# Shaping a nanobody against Methylobacterium thioredoxin

The target is thioredoxin from Methylobacterium: MTIPSVTDATFQAEVLDTAAPVLLKLWAPWCGPCRAMNPVIEEVAAEYADEIAVRAANIEADPAIAERLAVRGIPLLVLFRDGAEVGRVSGVLSKTRVCVFIDGHLGSAE

Starting nanobody, numbered sequentially along the chain: QVQLVETGGGLVQPGGSLRLSCTASGFTDDYYILTWYRQAPGKQRELVAVISLSYGDTNYTDSVRGRFTISRDNTKNMVYLQMNSLKPEDTAVYYCNVYNYKSWGQGTQVTVSS

Here is the predicted structure of the unmutated complex.
Amino acid sequence: MTIPSVTDATFQAEVLDTAAPVLLKLWAPWCGPCRAMNPVIEEVAAEYADEIAVRAANIEADPAIAERLAVRGIPLLVLFRDGAEVGRVSGVLSKTRVCVFIDGHLGSAE
Amino acid sequence: QVQLVETGGGLVQPGGSLRLSCTASGFTDDYYILTWYRQAPGKQRELVAVISLSYGDTNYTDSVRGRFTISRDNTKNMVYLQMNSLKPEDTAVYYCNVYNYKSWGQGTQVTVSS
Repeated sequence: MTIPSVTDATFQAEVLDTAAPVLLKLWAPWCGPCRAMNPVIEEVAAEYADEIAVRAANIEADPAIAERLAVRGIPLLVLFRDGAEVGRVSGVLSKTRVCVFIDGHLGSAE
Repeated sequence: QVQLVETGGGLVQPGGSLRLSCTASGFTDDYYILTWYRQAPGKQRELVAVISLSYGDTNYTDSVRGRFTISRDNTKNMVYLQMNSLKPEDTAVYYCNVYNYKSWGQGTQVTVSS
């Protein structure tokens, strides 16, 4: 399963102007660890399908996104809610760590 | 408060080699991407090479691929750009920076003259 991409042209509509929170993965083709996270992010997307949207942005293809978010390094996950960034976390993470990150910012511990 | 200082530039004949050094300090974590850029007179600054500090992944612009090598020595807080098979079109001021940082140092001049 491929995580949907956003571009400089679609970022506003698909990340900021959304009813659901958005988890955005920043990556680049040369970043092996970024690709290693793909299975984790796909599992998170499936588990949170009714709660969040999950998207990816290639910082080489769409440098304005990376500039806007002040990306200094990758892999990077950024969580958006109501058109604003609510948190970010860097590095290669387990599914559990990603879920804790999401839950901690959205308050979705049931 | 990341601090980056470039050294190692000089004058070299075509086909020669130089190694540029970037002394790096002030990092608050290991997830930065370090870059080498260059700017020839009258041209826009262009990306030359990148290295991930945490993971060691690298990439290069096509015009230098196979000739330049970016590397890191964590024990000395150093990032290097080894430049081989230099050509006159490689003449530029070379800059080391963190990806997306807007502040630039003075750079180091590389001149490849026939």

All structures and effects on binding are computed rather than measured, and they may be mistaken.

## CDR3 and the target surface from A66 to R72

What happens when the starting binder takes N100D in CDR3?

Prediction: The variant underperforms badly in silico. Binder N100 hydrogen-bonds to the backbone of target A66 and V71, and its own backbone bonds to target R72. With aspartate, no reliable binding arrangement emerges. Asparagine's amide can donate hydrogen bonds and aspartate's carboxylate cannot, which probably explains the loss.

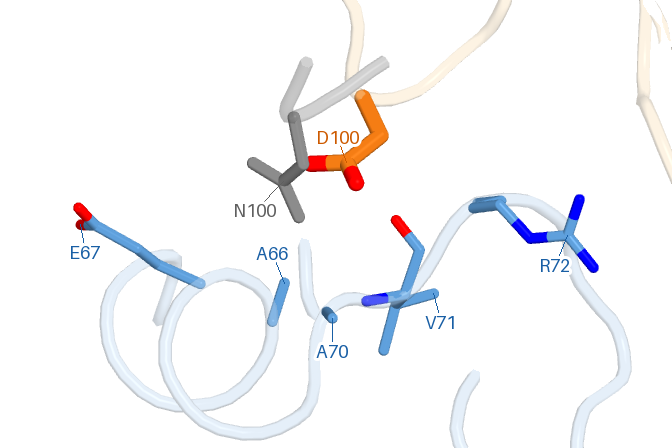
N100D beside target A66, E67, A70, V71 and R72, with the old side chain gray, the new one orange and target residues blue. Throughout, dashed lines are the polar contacts of just the one model drawn; a bond that most other predictions lack is treated as absent in the text.

How does I33Y+N100K compare with the starting design?

Prediction: It is strongly disfavored by the calculation. Binder I33, in CDR1, lies against target W30, G73 and I74 and forms a backbone hydrogen bond with R72. The variant cannot be placed on the target with confidence. Tyrosine may crowd that site, or lysine may fail to reproduce the bonds of N100, but the pair does not separate these effects.

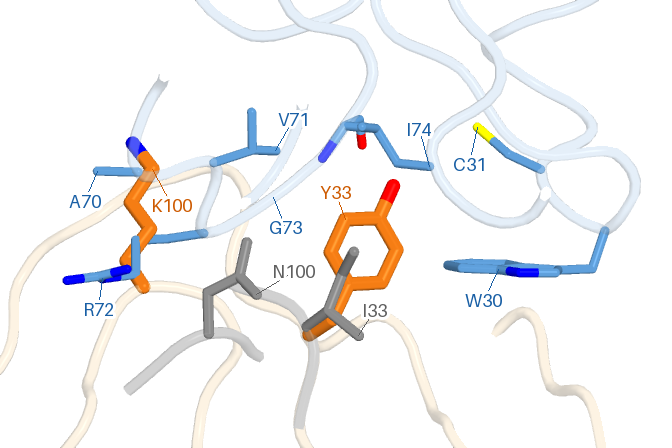
I33Y+N100K laid onto the earlier design's pose, near target W30, C31 and A70 to I74.

What does N100Q do at the same CDR3 position?

Prediction: This replacement is expected to reduce affinity. Glutamine keeps the amide, yet the pose becomes uncertain. Its extra methylene may carry that amide past the target backbone groups that asparagine reaches, suggesting that length matters along with chemistry.

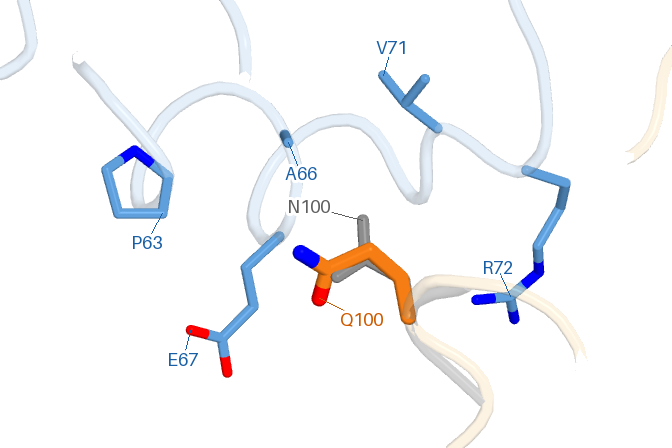
N100Q with target P63, A66, E67, V71 and R72.

Farther along CDR3, what is the effect of K102N?

Prediction: The variant performs about the same in silico, and the starting design is retained. Binder K102 forms a salt bridge with target E67, whereas asparagine has no lasting contact. A few contacts shift elsewhere. The salt bridge seems to contribute little overall, as is common for charge pairs exposed to water.

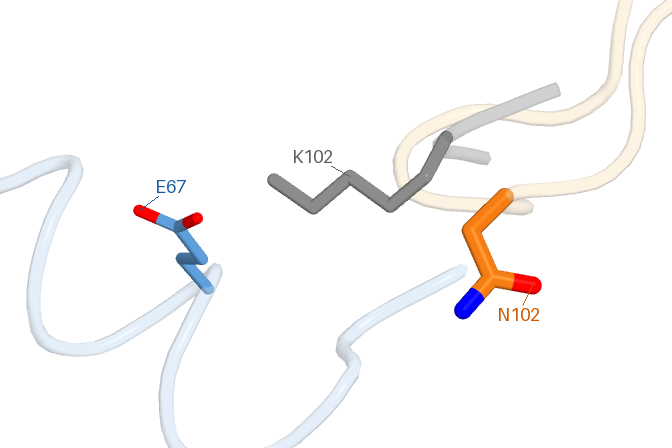
K102N and target E67.

## CDR1, CDR2 and the surface around target W30 and P33

How does the binder fare with Y31W+D57I+V98I?

Prediction: A large reduction in affinity is expected. In the starting binder, Y31 rests on target S90 and G91, D57 touches W30 and bonds to the G32 backbone, and V98 meets R72. The variant has no dependable pose. Isoleucine cannot make aspartate's side-chain hydrogen bond, and the other replacements add bulk, so any of them could contribute.

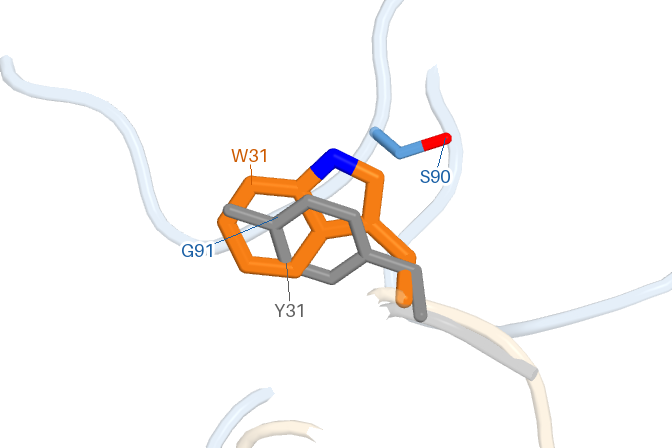
Y31W beside target S90 and G91.

What follows from Y55F+N100Y+Y101K?

Prediction: The calculation strongly disfavors it. Binder Y55 contacts target P33, P75 and V92 and bonds to the V92 backbone, while binder Y101 only grazes R72. No convincing complex is found for the variant. Removing the Y55 hydroxyl may matter, though losing the N100 amide could be enough, given the single replacements there.

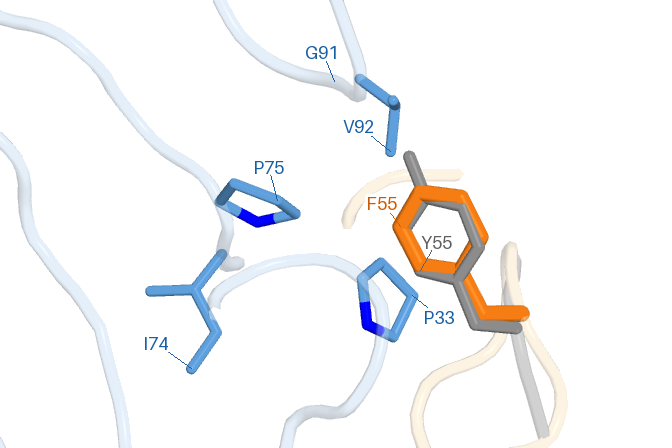
Y55F among target P33, I74, P75, G91 and V92.

What does S52I in CDR2 do to the starting design?

Prediction: It outperforms the start by a wide margin in silico and becomes the best design so far. Serine only brushes target W30, whereas isoleucine fits against W30, C31 and I74. Binder Y31 also gains a backbone hydrogen bond with target I74, while binder D57 leaves W30. The branched hydrocarbon probably covers a hydrophobic patch that small, polar serine leaves open.

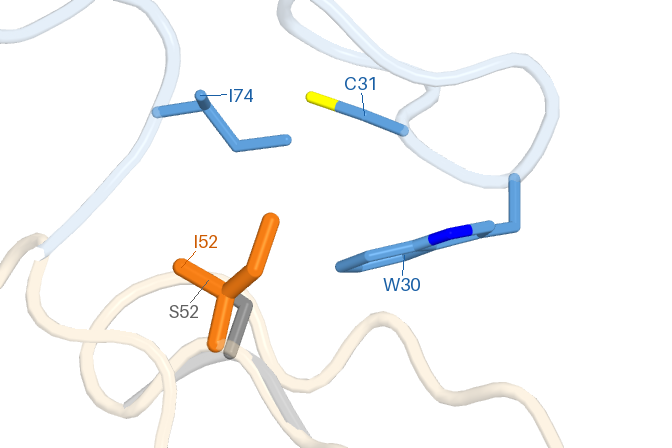
S52I with target W30, C31 and I74.

With I52 in place, how does Y32A+S54G compare?

Prediction: The pair is favored by the calculation, and both replacements are carried forward. Binder Y32 leans on target R72, while alanine just skims R72 and G73. Neither serine nor glycine at binder position 54 holds a contact. The contacts do not explain the gain, though smaller residues might let the loops settle more easily.

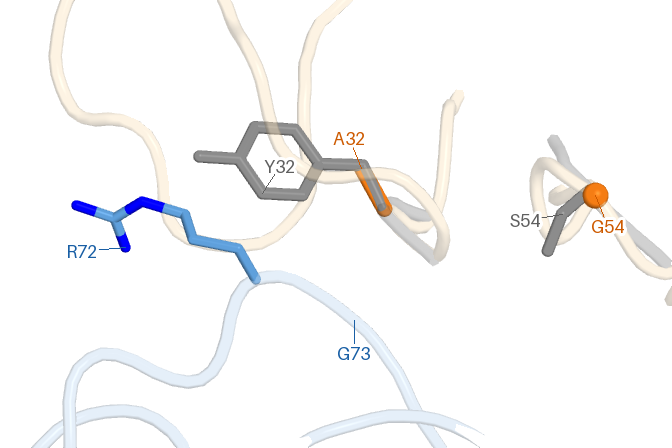
Y32A+S54G with target R72 and G73.

What is the effect of I33L on this design?

Prediction: Affinity is expected to stay about the same, so I33 remains. Leucine keeps the contacts with target W30, G73 and I74 and the backbone bond with R72. A few contacts drop away elsewhere, including that of binder I52 with target I74. The site appears to accept either aliphatic shape.

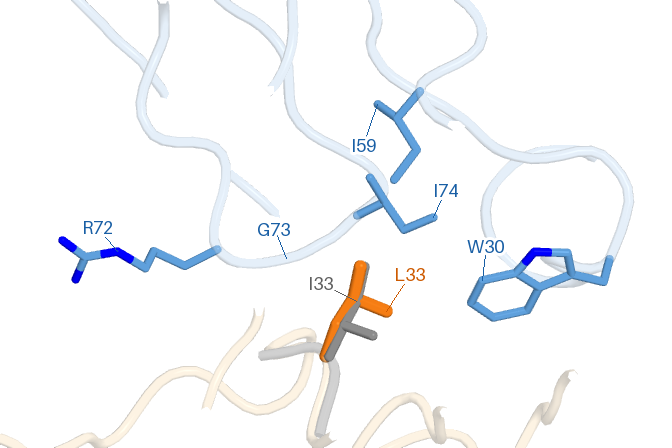
I33L among target W30, I59, R72, G73 and I74.

How does CDR2 respond to I52D+D57W?

Prediction: This variant severely underperforms the best design so far in silico. Before the change, binder I52 covers target W30, C31 and I74, and binder D57 touches C31 and P33 and bonds to the G32 backbone. Afterward, no trustworthy pose is found. A charge on the hydrophobic patch and a bulky ring replacing a hydrogen-bonding group are both plausible causes.

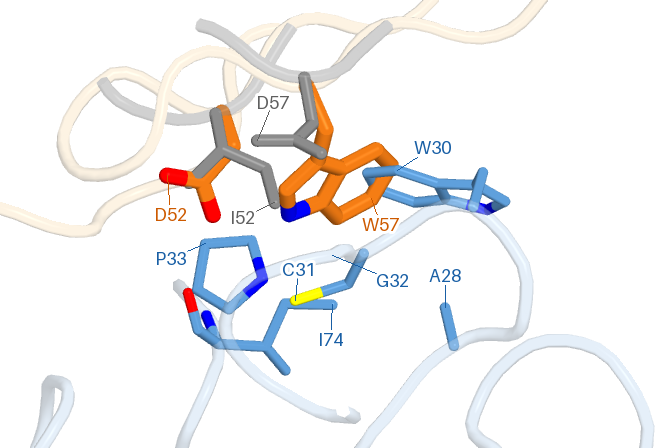
I52D+D57W laid onto the earlier design's pose, near target A28, W30 to P33 and I74.

What happens with Y55G in the same loop?

Prediction: It is expected to reduce affinity sharply. Tyrosine spans target P33, P75 and V92 and bonds to the V92 backbone, whereas glycine scarcely reaches P33. Binder Y31 trades target S90 for P33 and P75, and binder D29 bonds to S90. These gains apparently cannot offset the missing ring, and a further glycine may also make the loop too flexible.

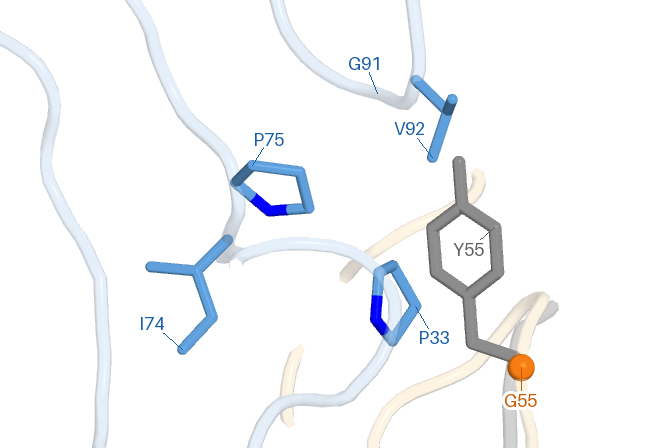
Y55G with target P33, I74, P75, G91 and V92.

Where does I33L+Y101N stand against the best design so far?

Prediction: The calculation finds them roughly level, and neither replacement is adopted. Leucine again preserves the contacts of binder I33, and asparagine, like tyrosine, only grazes target R72. Binder Y55 loses its P75 contact and its bond to V92 on the target, which suggests those interactions are dispensable.

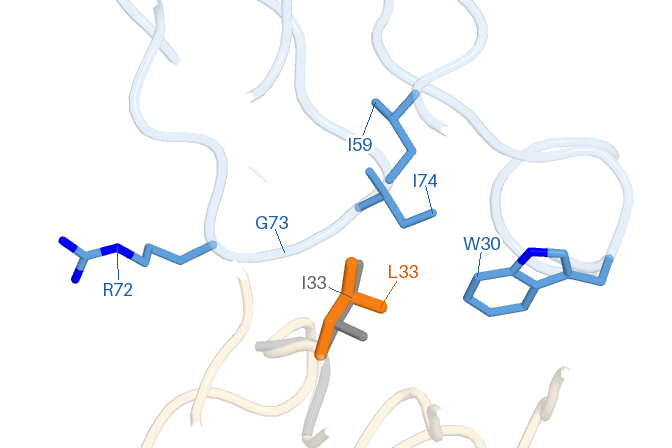
I33L beside target W30, I59, R72, G73 and I74.

What does I52R do in CDR2?

Prediction: Arginine is heavily disfavored by the calculation. It reaches target W30, C31 and I74, as isoleucine does, and adds P33, while binder Y55 loses hold of target P75 and V92. A long, charged side chain probably suits this nonpolar patch poorly and may displace its neighbor. Touching more residues need not mean a better fit.

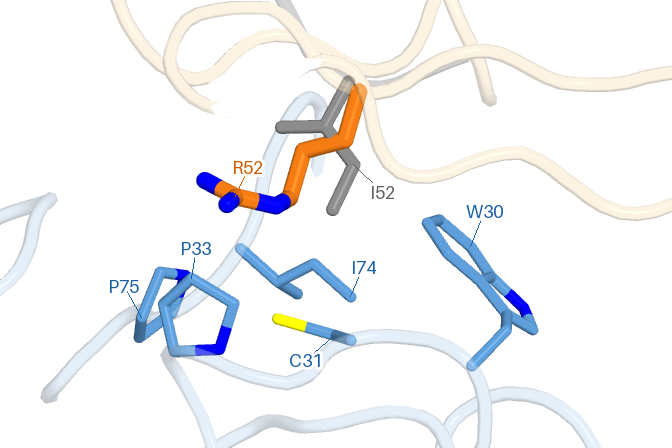
I52R among target W30, C31, P33, I74 and P75.

## The three loops across target G32, R72 and P75

How does I33L+L53W+Y99L, with a replacement in each loop, compare?

Prediction: It is expected to enhance affinity and becomes the best design so far. Binder L33 keeps the contacts of isoleucine, and position 53 has no stable contact before or after. Binder Y99 lies against target I59, A66, V71 and R72, a surface that leucine touches only lightly.

Elsewhere, binder Y31 leaves target S90, settles against I74 and P75 and bonds to the V92 backbone, while binder I52 and Y55 give up I74 and P75, respectively. This repositioning of Y31 may underlie the gain. I33L is neutral alone, and no single replacement can be credited.

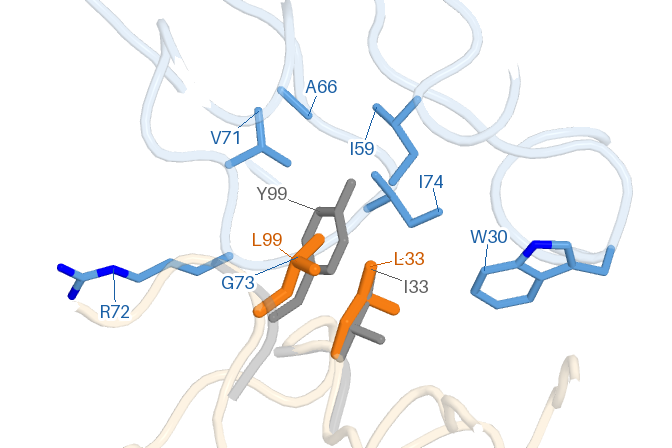
I33L+Y99L with target W30, I59, A66 and V71 to I74.

On this new background, what does Y101N do?

Prediction: The variant about matches the best design so far in silico, and Y101 stays. Tyrosine now rests against target R72. Asparagine keeps that contact and adds a hydrogen bond, and binder L99 also meets R72. The new bond may merely replace one made with water.

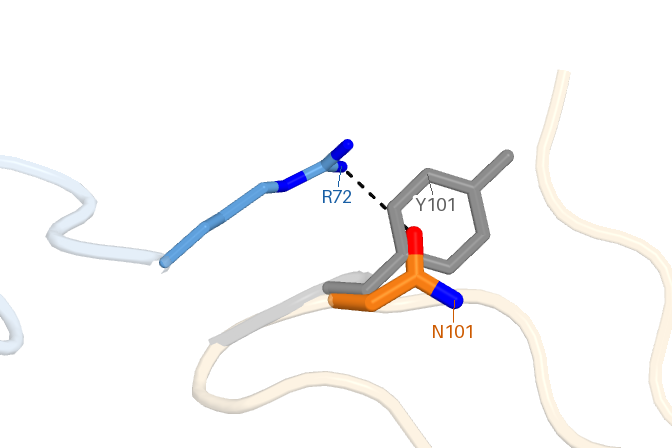
Y101N and target R72.

What is the result of Y55L+V98P?

Prediction: The pair underperforms by a large margin in silico. Leucine keeps the contact of binder Y55 with target P33, but proline loses that of binder V98 with R72. Binder Y31 returns to target S90, giving up its packing against I74 and P75 and its bond to V92. Proline may distort CDR3, or leucine may support Y31 less well than a ring does.

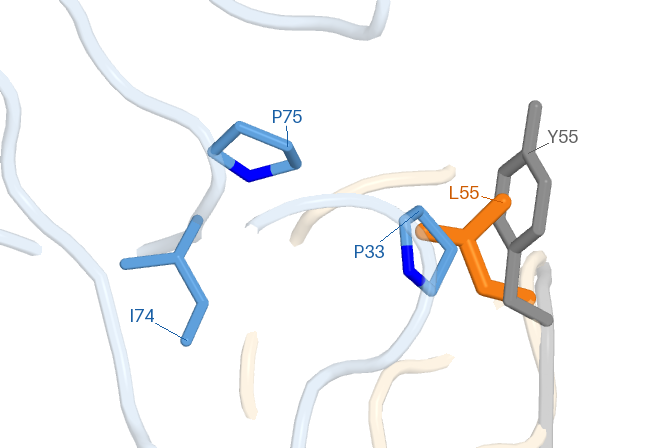
Y55L near target P33, I74 and P75.

How does CDR1 respond to Y31L+L33T?

Prediction: A steep drop in affinity is expected. Binder Y31 contacts target P33, I74, P75, G91 and V92 and bonds to the backbones of I74 and V92, while leucine reaches only S90 and G91. Threonine at binder position 33 keeps the backbone bond with target R72 but loses W30, G73 and I74. Both replacements shrink the nonpolar interface, and either could account for the result.

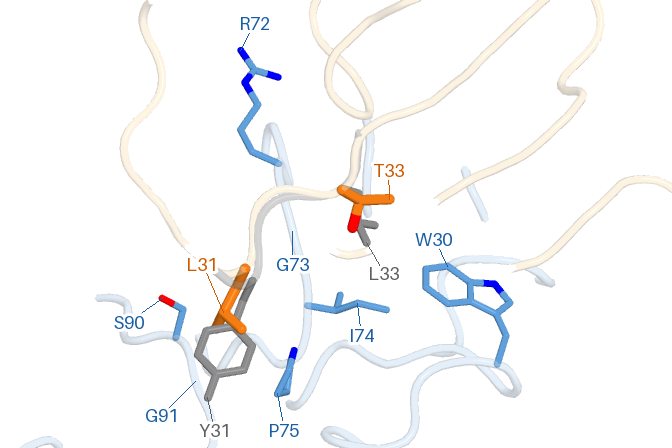
Y31L+L33T with target W30, R72 to P75, S90 and G91.

What does D57W do on its own?

Prediction: It is strongly disfavored by the calculation, so D57 stays. Aspartate hydrogen-bonds to the backbone of target G32. Tryptophan spreads across W30, C31, G32 and P33 but lacks that bond. Backbone NH groups at the start of a helix often suit a carboxylate, so covering this one without a partner may cost more than the added packing returns.

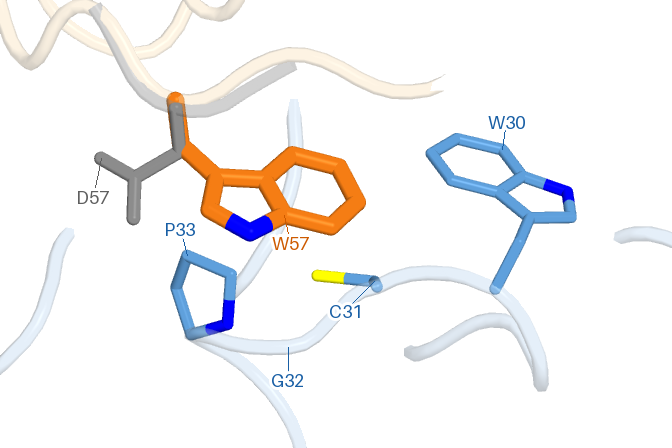
D57W with the old binder laid onto the new pose, beside target W30, C31, G32 and P33.

## The whole interface

The best design overall carries Y32A+I33L+S52I+L53W+S54G+Y99L. It far outperforms the start in silico, and its interface is modelled with confidence.

Final sequence: QVQLVETGGGLVQPGGSLRLSCTASGFTDDYALLTWYRQAPGKQRELVAVIIWGYGDTNYTDSVRGRFTISRDNTKNMVYLQMNSLKPEDTAVYYCNVLNYKSWGQGTQVTVSS

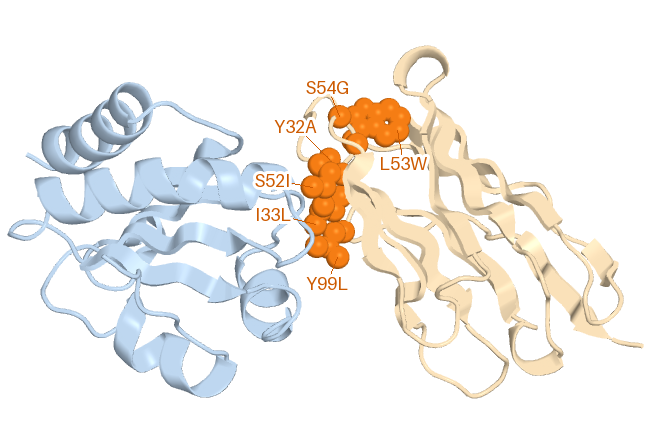
The final complex, with the target pale blue, the binder pale orange and side chains that differ from the start as orange spheres.

The predictions favor a binder that covers the patch around target W30, C31 and I74 with aliphatic side chains: isoleucine at binder position 52, the clearest single gain, and leucine or isoleucine at 33. Binder V50 and N59 also touch W30, and N59 bonds to target E60, though neither is varied. Tyrosines at binder positions 31 and 55 appear to suit the neighboring surface of target P33, P75 and V92.

Where the target offers its backbone, the calculation prefers short polar partners, with binder D57 at G32 and binder N100 at A66 and V71. Binder positions 101 and 102 tolerate asparagine, and the tyrosines at 32 and 99 can give way to smaller residues in the combinations tried.

The predictions argue against a charge at binder position 52, glycine at 55, a bulky ring at 57 and even close relatives of asparagine at 100. Proline at 98 and threonine or tyrosine at 33 are also suspect, although each appears only alongside another replacement.